The starting design is a 67-residue helical minibinder, and its target is a bacterial plasmid pRiA4b Orf3-like domain-containing protein. Nothing here rests on measurement: every structure and every effect on binding is a prediction.

Target sequence: MPARTSAASPAIYQLKVTLYDSKPPIWRRIQVPATVTLGQLHRILQVVMGWTDSHLHQFIVGDSYYGIPDPDWAREVKHEQRARLNQVAPQEKAKLIYEYDFGDDWLHDIVVEKIFPPEAGKHYPVCVKGKRACPPEDCGGIWGYASFLEAISDPSHPEHAEMLEWVGGAFDPEAFDVEEVNRQLALLR

Starting binder: SRREREDALYKLFKKVKLYQKQKDALKAAGFKDKAAYAKLKMNVRKIIAKYGHLNEELREILEELLQ

In silico complex, binder last:
């Protein structure tokens, strides 16, 4: 059998991922197999956004929460490794929320833009486009990021030198390198 | 709202468990990694400030981690 059938190859979801309240928007457009678990999606999102996977996370889909269940807590949390993208978001325009870092509360709005058959010779997951750099890890959420940007952009700001040193000498809020992201996504295989 | 408060309490609970585990690991290593211990304490203070008002028992556990 030289050709793959639709039963052997899952559909592809194109997702638009936008960091909530980011202005201008920080976003990524990615294509992932429909059958990825939410645990796999978490790892994909970490790479495409530029996070370091150093904090807790969860997914919120309607009234349901997905992550790692805790037997010591009454709220039901469905196991992310047992939930697949096409089960929780079965159609175009479906929405998920991905929350990363329960202290800084980075919310990511995820929208299913289209669902289509895989293209021959193309590997998934893939990032097709994105804009703007991920905020620095631990910078204090969207509000802290705005304050960080004010500090590094104004040499007279009292924290200017400290914030630049903290972030490693320089930070370009407009930077996004889709080819580097795709090299990193290939390592998740 | 009630749902937002329940979610915040869940997050507080998860952070308490995470930081307890981190402190236990640091203690087992004799607190040799001073930078990691300092970072743990900074993160604990941040969570107390943000979520500590939601539950006295959980806040007290976090405060004990700073000792």
């Amino acid at each position: 059998m030289p050709a793959r059938t639709s039963a052997a190859s899952p559909a592809i979801y194109q997702l638009k991922v936008t960091l909530y309240d980011s202005k201008p928007p920080i976003w990524r457009r990615i294509q992932v197999p429909a059958t990825v678990t939410l645990g796999q999606l978490h790892r994909i999102l970490q790479v495409v956004m530029g996070w370091t996977d150093s904090h807790l996370h969860q997914f919120i889909v309607g009234d349901s929460y997905y992550g790692i269940p805790d037997p010591d807590w009454a709220r039901e949390v469905k196991h992310e490794q047992r939930a697949r993208l096409n089960q929780v978001a079965p159609q175009e325009k479906a929405k998920l929320i991905y929350e990363y870092d329960f202290g800084d509360d980075w919310l990511h709005d995820i929208v299913v833009e289209k669902i289509f058959p895989p293209e021959a010779g193309k590997h998934y997951p893939v990032c097709v486009k994105g804009k703007r750099a991920c905020p620095p890890e631990d910078c204090g959420g969207i509000w802290g990021y705005a304050s960080f940007l004010e500090a590094i952009s104004d040499p007279s700001h009292p924290e200017h030198a400290e914030m630049l040193e903290w972030v490693g000498g320089a930070f370009d809020p407009e930077a996004f390198d889709v080819e580097e992201v795709n090299r990193q996504l290939a390592l998740l295989r | 709202s009630r749902r937002e408060r329940e979610d915040a309490l869940y997050k507080l609970f998860k952070k308490v468990k995470l930081y307890q585990k981190q402190k236990d690991a640091l203690k087992a290593a004799g607190f040799k990694d001073k930078a990691a211990y300092a970072k743990l304490k900074m993160n604990v203070r941040k969570i107390i400030a943000k979520y500590g008002h939601l539950n006295e028992e959980l806040r007290e556990i976090l405060e004990e981690l700073l000792q």

The binder lays two helices against an acidic surface made mostly of loops. On helix 1, Leu9, Tyr10 and Phe13 gather around the target's Trp73, while Lys11, Lys14 and Lys15 touch its Phe102. Arg3 and Asp7 reach the target's strands, and Lys17 pairs with its Asp70 and Asp72. From helix 2, Lys39, Lys46 and Lys50 meet the target's Asp138, Asp104 and Asp105, respectively. Each step mutates the incumbent, the best design so far, and is judged against it.

Q: Would the Lys14Tyr variant be predicted to bind less well than the starting design?

A: Yes, less well. Lys14, on helix 1, forms a salt bridge with the target's Asp70 and lies against its Phe102. With tyrosine there, the complex cannot be modelled reliably, so there are no new contacts to inspect. A rigid ring may fit poorly where a flexible chain passes. Lys14 stays.

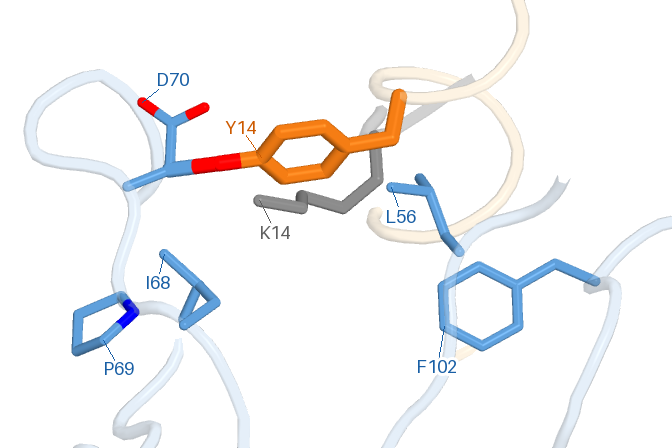
Lys14Tyr, with the old side chain in gray, the new one in orange, and target residues including Asp70 and Phe102 in blue. Here and below, any dashes link polar atoms that lie close in one sampled model; the description keeps to bonds found in a majority of the models.

Q: Which word fits the predicted binding of Lys14Met/Leu18Phe: stronger or weaker?

A: Stronger. Met14 gives up the salt bridge and the Phe102 contact but still rests against the target's Asp70. One turn along, Leu18 touches only the target's Leu56, whereas Phe18 covers His55 as well. The binder's Tyr10 also gains contact with the target's Phe102. Broader nonpolar contact plausibly outweighs the lost charge pair, though neither mutation can take the credit alone. Both enter the incumbent.

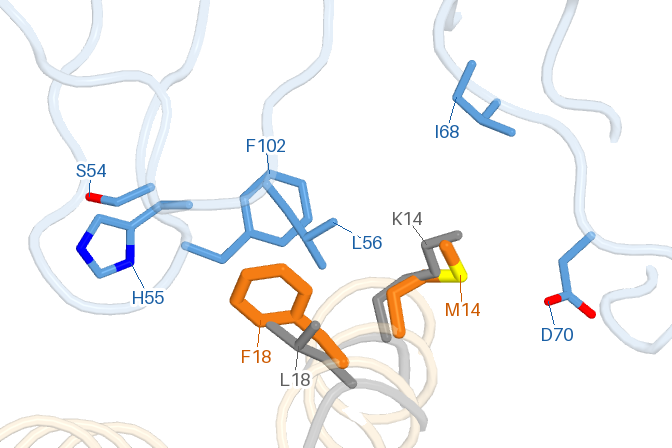
Lys14Met/Leu18Phe, with the target's His55, Leu56, Asp70 and Phe102.

Q: Suppose someone claims that Lys17Tyr/Lys46Asp is a better binder than the incumbent. Do the predictions agree?

A: They disagree; it is far worse. Lys17 makes a salt bridge with the target's Asp70. Lys46, on helix 2, makes one with its Asp104 and hydrogen bonds to the backbone of its Asp138. The variant has no trustworthy placement, but removing positive charges from an acidic surface, and making one negative, is a likely cause. Both lysines stay.

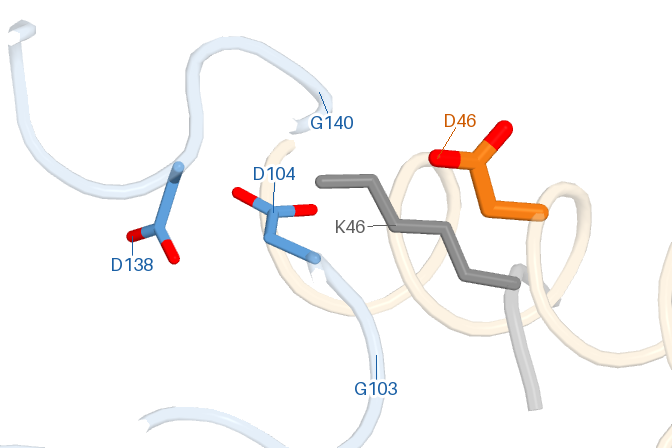
Lys46Asp, with the target's Gly103, Asp104, Asp138 and Gly140.

Q: If the binder carries Asp7Tyr/Asn43His, is its binding expected to strengthen?

A: No, it is expected to weaken. Asp7 hydrogen bonds to the target's Gln58, lies against its Tyr65 and pairs with its Arg75, despite the like charge of Glu99 nearby. Tyr7 hydrogen bonds to Gln58 and Glu99 and reaches Ile60, but loses the salt bridge, and the binder's Tyr10 leaves Arg75 too. On helix 2, His43 settles against the target's His55 and Asp138, which Asn43 only grazes. The added contact may not repay losing hold of Arg75. Neither mutation is kept.

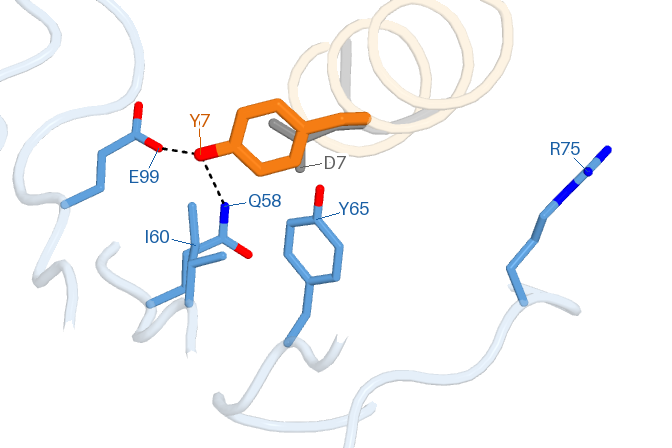
Asp7Tyr, with the target's Gln58, Ile60, Tyr65, Arg75 and Glu99.

Q: After Asp7Glu/Lys50Gln, does predicted binding go down?

A: Yes, it goes down. Glu7 reproduces the contacts of Asp7, including the salt bridge to the target's Arg75. Gln50 reduces the salt bridge with the target's Asp105 to a neutral hydrogen bond, although the binder's Lys11 now pairs with that aspartate. The lost charge at position 50 is the more visible suspect, but the longer acid at position 7 may also carry a cost. The incumbent stands.

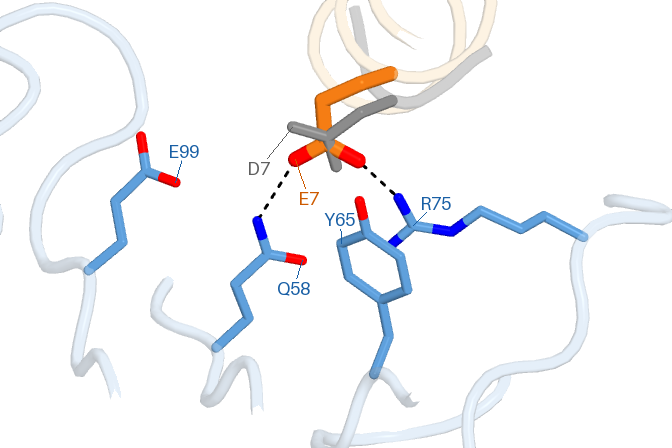
Asp7Glu, with the target's Gln58, Tyr65, Arg75 and Glu99.

Q: Would Asp7His/Asn43Glu be expected to bind less well than the incumbent?

A: Yes, less well. His7 keeps contact with the target's Gln58 and Tyr65 but has no salt bridge to Arg75, and the binder's Tyr10 slips off the target's Arg75 and Phe102. Glu43, meanwhile, brings a negative charge close to the target's Asp138. Either the lost attraction or the new repulsion could be responsible, and both mutations are dropped.

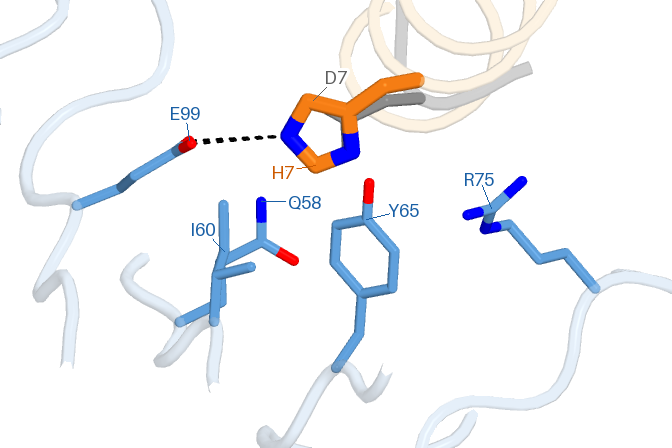
Asp7His, with the target's Gln58, Tyr65, Arg75 and Glu99.

Q: Stronger or weaker: what is predicted for Leu9Phe/Phe18Leu?

A: Weaker. Phe9 touches the target's Trp73 just as Leu9 does, finding no new partner. Returning position 18 to leucine keeps the target's Leu56 but surrenders His55. This supports the idea that the ring at position 18 is useful, although the change at position 9 prevents a clean test. Leu9 and Phe18 remain.

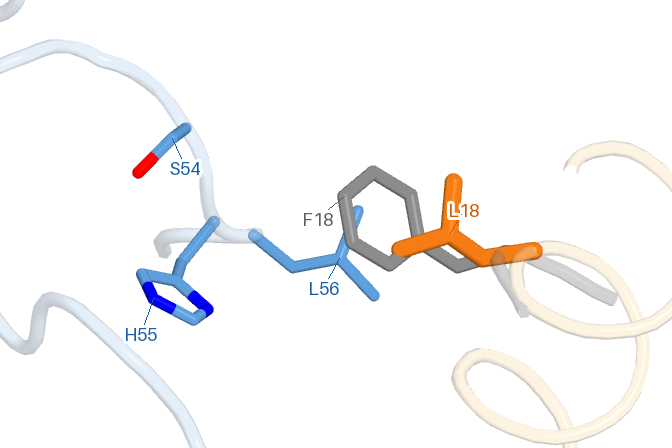
Phe18Leu, with the target's Ser54, His55 and Leu56.

Q: The claim is that Glu6Val binds better than the incumbent. Do the predictions bear it out?

A: No, it comes out worse. Glu6, on helix 1, only brushes the target's Trp73 and Arg75. Val6 sits against Arg75, and the binder's Tyr51 gains a hydrogen bond to the backbone of the target's Phe102. These contacts do not explain the decline. Valine's poor fit to helices, or the loss of a loose attraction to Arg75, might. Glu6 stays.

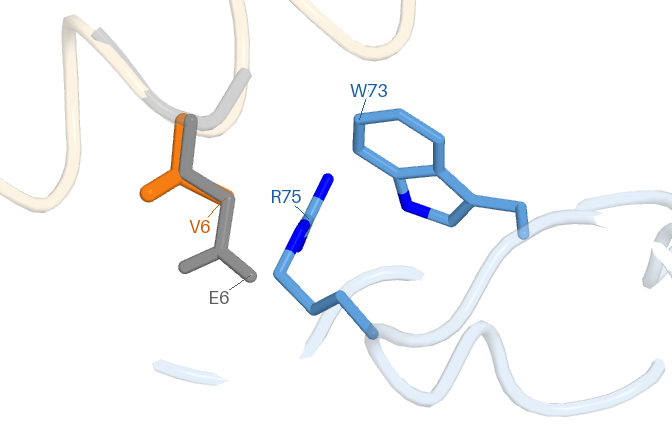
Glu6Val, with the target's Trp73 and Arg75.

Q: With Lys17His/Lys50Tyr, does the modelled binding get stronger?

A: No, it gets much weaker. The lysines pair with the target's Asp70 and Asp105, respectively, and without them no dependable binding arrangement emerges. Histidine is mostly neutral and tyrosine uncharged, so probably neither can stand in beside an aspartate. Both large losses so far involve Lys17, though each removes another lysine too. The incumbent is unchanged.

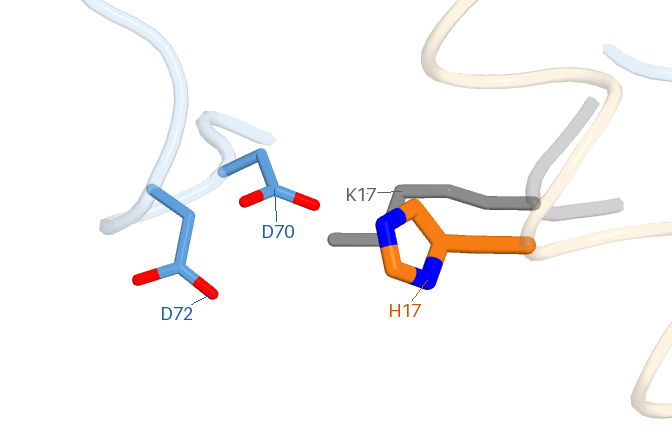
Lys17His, with the target's Asp70 and Asp72.

Q: Does predicted binding fall after Leu58His?

A: No, it stays about level. The binder's position 58 lies on helix 3, and neither leucine nor histidine there makes lasting contact with the target, which presumably explains the indifference. Leu58 is retained.

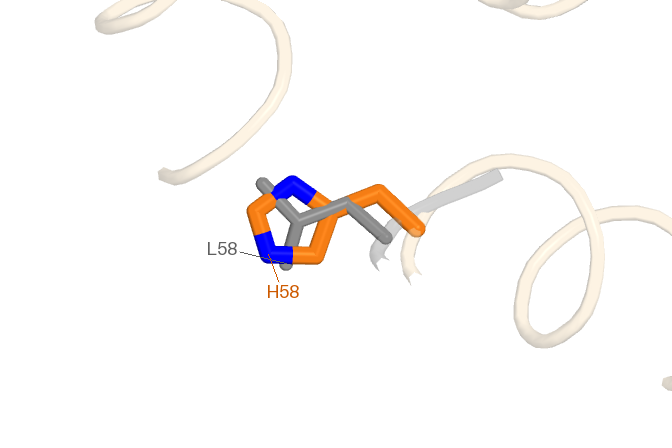
Leu58His, with no target residue near enough to be drawn.

Q: Should we expect Lys39Arg/Lys50Arg to bind less well than the incumbent?

A: No, it is predicted to bind better. Arg39, like the lysine it replaces in the incumbent, just skims the target's Asp138. Arg50 trades the salt bridge with the target's Asp105 for one with Asp104, and hydrogen bonds to the backbone of Gly103 and Gly140. The binder's Lys11 and Lys46 nestle against the target's Glu99 and Asp104, while Tyr10 loses Phe102. Arginine keeps the charge and offers more hydrogen bond donors, which may suit the exposed backbone of these loops. The contacts point to position 50, but the mutations are tested only together, and both are carried forward.

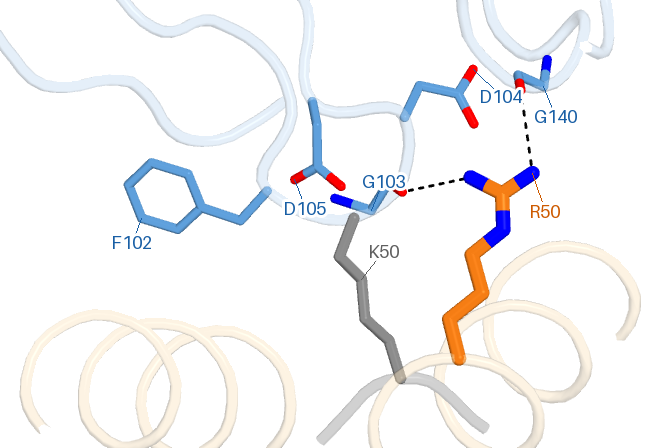
Lys50Arg, with the target's Gly103, Asp104, Asp105 and Gly140.

Q: Is the computed binding of Glu6Ala/Lys46Glu stronger or weaker?

A: Far weaker. Ala6 loses only a faint touch on the target's Trp73. Glu46 turns the salt bridge with the target's Asp104 into a meeting of like charges, and the binder's Arg50 loses its bridge to that aspartate too. Charge reversal is the likely main cause, consistent with the variant carrying Asp46, though position 6 may contribute. Neither mutation survives.

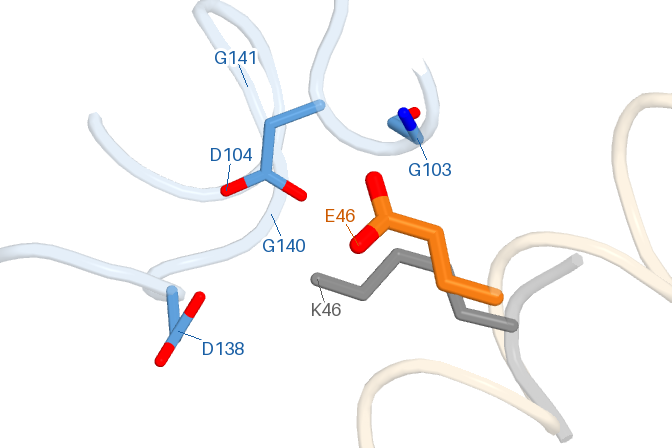
Lys46Glu, with the target's Gly103, Asp104, Asp138 and Gly140.

Q: Agree or disagree: Tyr10Leu/Arg50Met is predicted to improve on the incumbent?

A: Disagree; the prediction is far worse. Tyr10 spreads across the target's Trp73, Arg75 and Val77, while Arg50 holds its Asp104 and the nearby backbone. The variant yields no credible docked structure. Leucine probably covers less than the ring does, and methionine supplies neither charge nor side-chain donors, so both helices may lose their footing. Tyr10 and Arg50 stay.

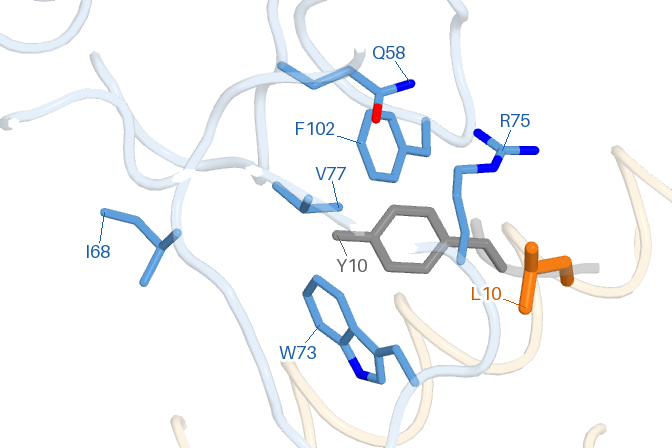
Tyr10Leu, with the target's Trp73, Arg75, Val77 and Phe102.

Q: If the binder carries Lys15Glu, is binding predicted to get stronger?

A: Yes, much stronger. In the incumbent, Lys15 lies against the target's Phe102 and hydrogen bonds to its backbone. Glu15 loses that bond but touches both Leu56 and Phe102. Elsewhere, the binder's Phe18 gains contact with the target's His55, and its Lys46 and Tyr51 gain hydrogen bonds to the backbone of Asp138 and Phe102, respectively. In exchange, Arg50 lets go of the target's Asp104 and Gly140, and Lys11 lies less closely against Glu99.

This single mutation earns the credit, yet the contacts only partly explain why an acid does so well on an acidic target. Its closest partners are nonpolar, and it may steady lysine-rich helix 1 by pairing with Lys11 one turn away. Glu15 joins the incumbent.

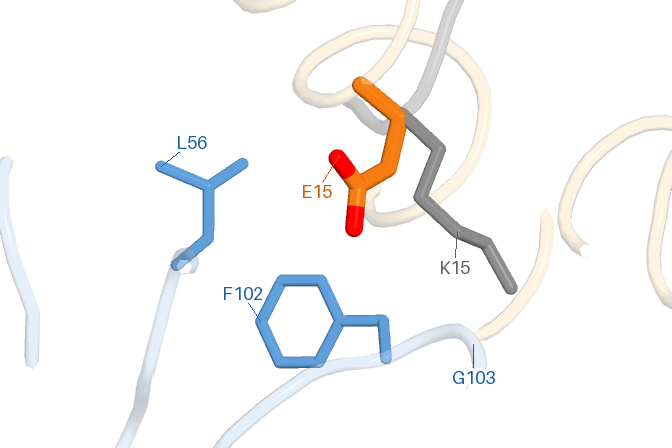
Lys15Glu, with the target's Leu56, Phe102 and Gly103.

Q: After Glu6Trp/Tyr10Asp, is binding expected to drop?

A: Yes, it drops sharply. Trp6 finds no stable partner, even where Glu6 grazes the target's Trp73 and Arg75. Asp10 keeps Trp73 and hydrogen bonds to the backbone of the target's Ala74, but abandons Arg75 and Val77. The binder shifts: its Lys11 gains contacts with the target's Trp73, Glu99 and Asp105, while its Arg3 and Asp7 lose their grip on the target's Asp63 and Gln58. Together with the Leu10 variant, this suggests that the tyrosine ring helps seat helix 1, though neither step isolates it. Both mutations are discarded.

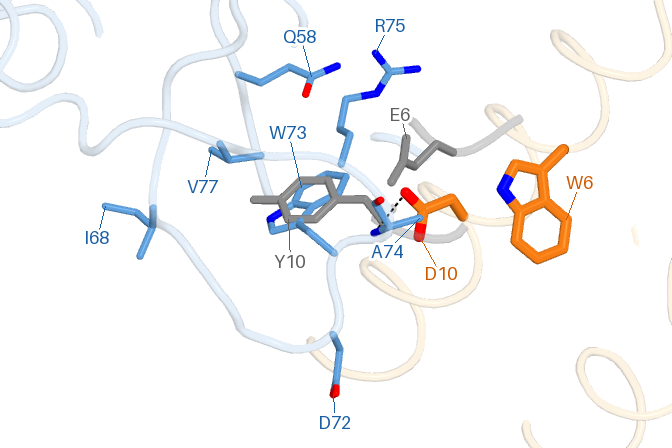
Glu6Trp/Tyr10Asp, with the target's Trp73, Ala74, Arg75 and Val77.

The best design overall carries Lys14Met/Lys15Glu/Leu18Phe/Lys39Arg/Lys50Arg. It is predicted to bind far better than the start, with a confidently modelled interface.

Final binder: SRREREDALYKLFMEVKFYQKQKDALKAAGFKDKAAYARLKMNVRKIIARYGHLNEELREILEELLQ

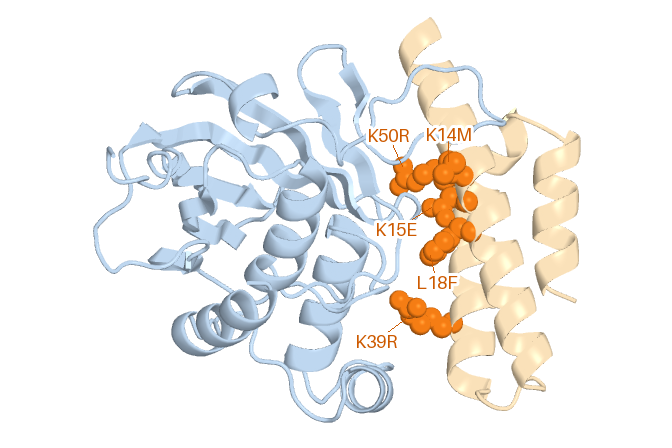
The final complex, with the target in pale blue, the binder in pale orange, and side chains that differ from the start as orange spheres.

On helix 1, the predictions favor Tyr10 across the target's Trp73, Arg75 and Val77, flanked by Leu9 and the untested Phe13. They favor a short acid at position 7 for the target's Arg75 and Gln58, and lysine at 17 for its Asp70 and Asp72. Flexible Met14 and aromatic Phe18 do well as a pair, the ring covering the target's His55 and Leu56. The clearest single gain is Glu15, beside the target's Leu56 and Phe102.

On helix 2, they favor positive, hydrogen-bonding side chains: Arg39 at the target's Asp138, Lys46 at its Asp104, and Arg50 at the backbone of its Gly103. In the final model, the binder's Met42 and Asn43 also meet Asp138, and Tyr51 holds the target's Phe102.

With the caution that most mutations come in pairs, the predictions argue against acids at binder positions 43 and 46, neutral residues at 17 and 50, rings at 7 and 14, valine at 6, and smaller side chains at 10. Positive charge appears most useful where it meets a particular acid or backbone carbonyl of the target.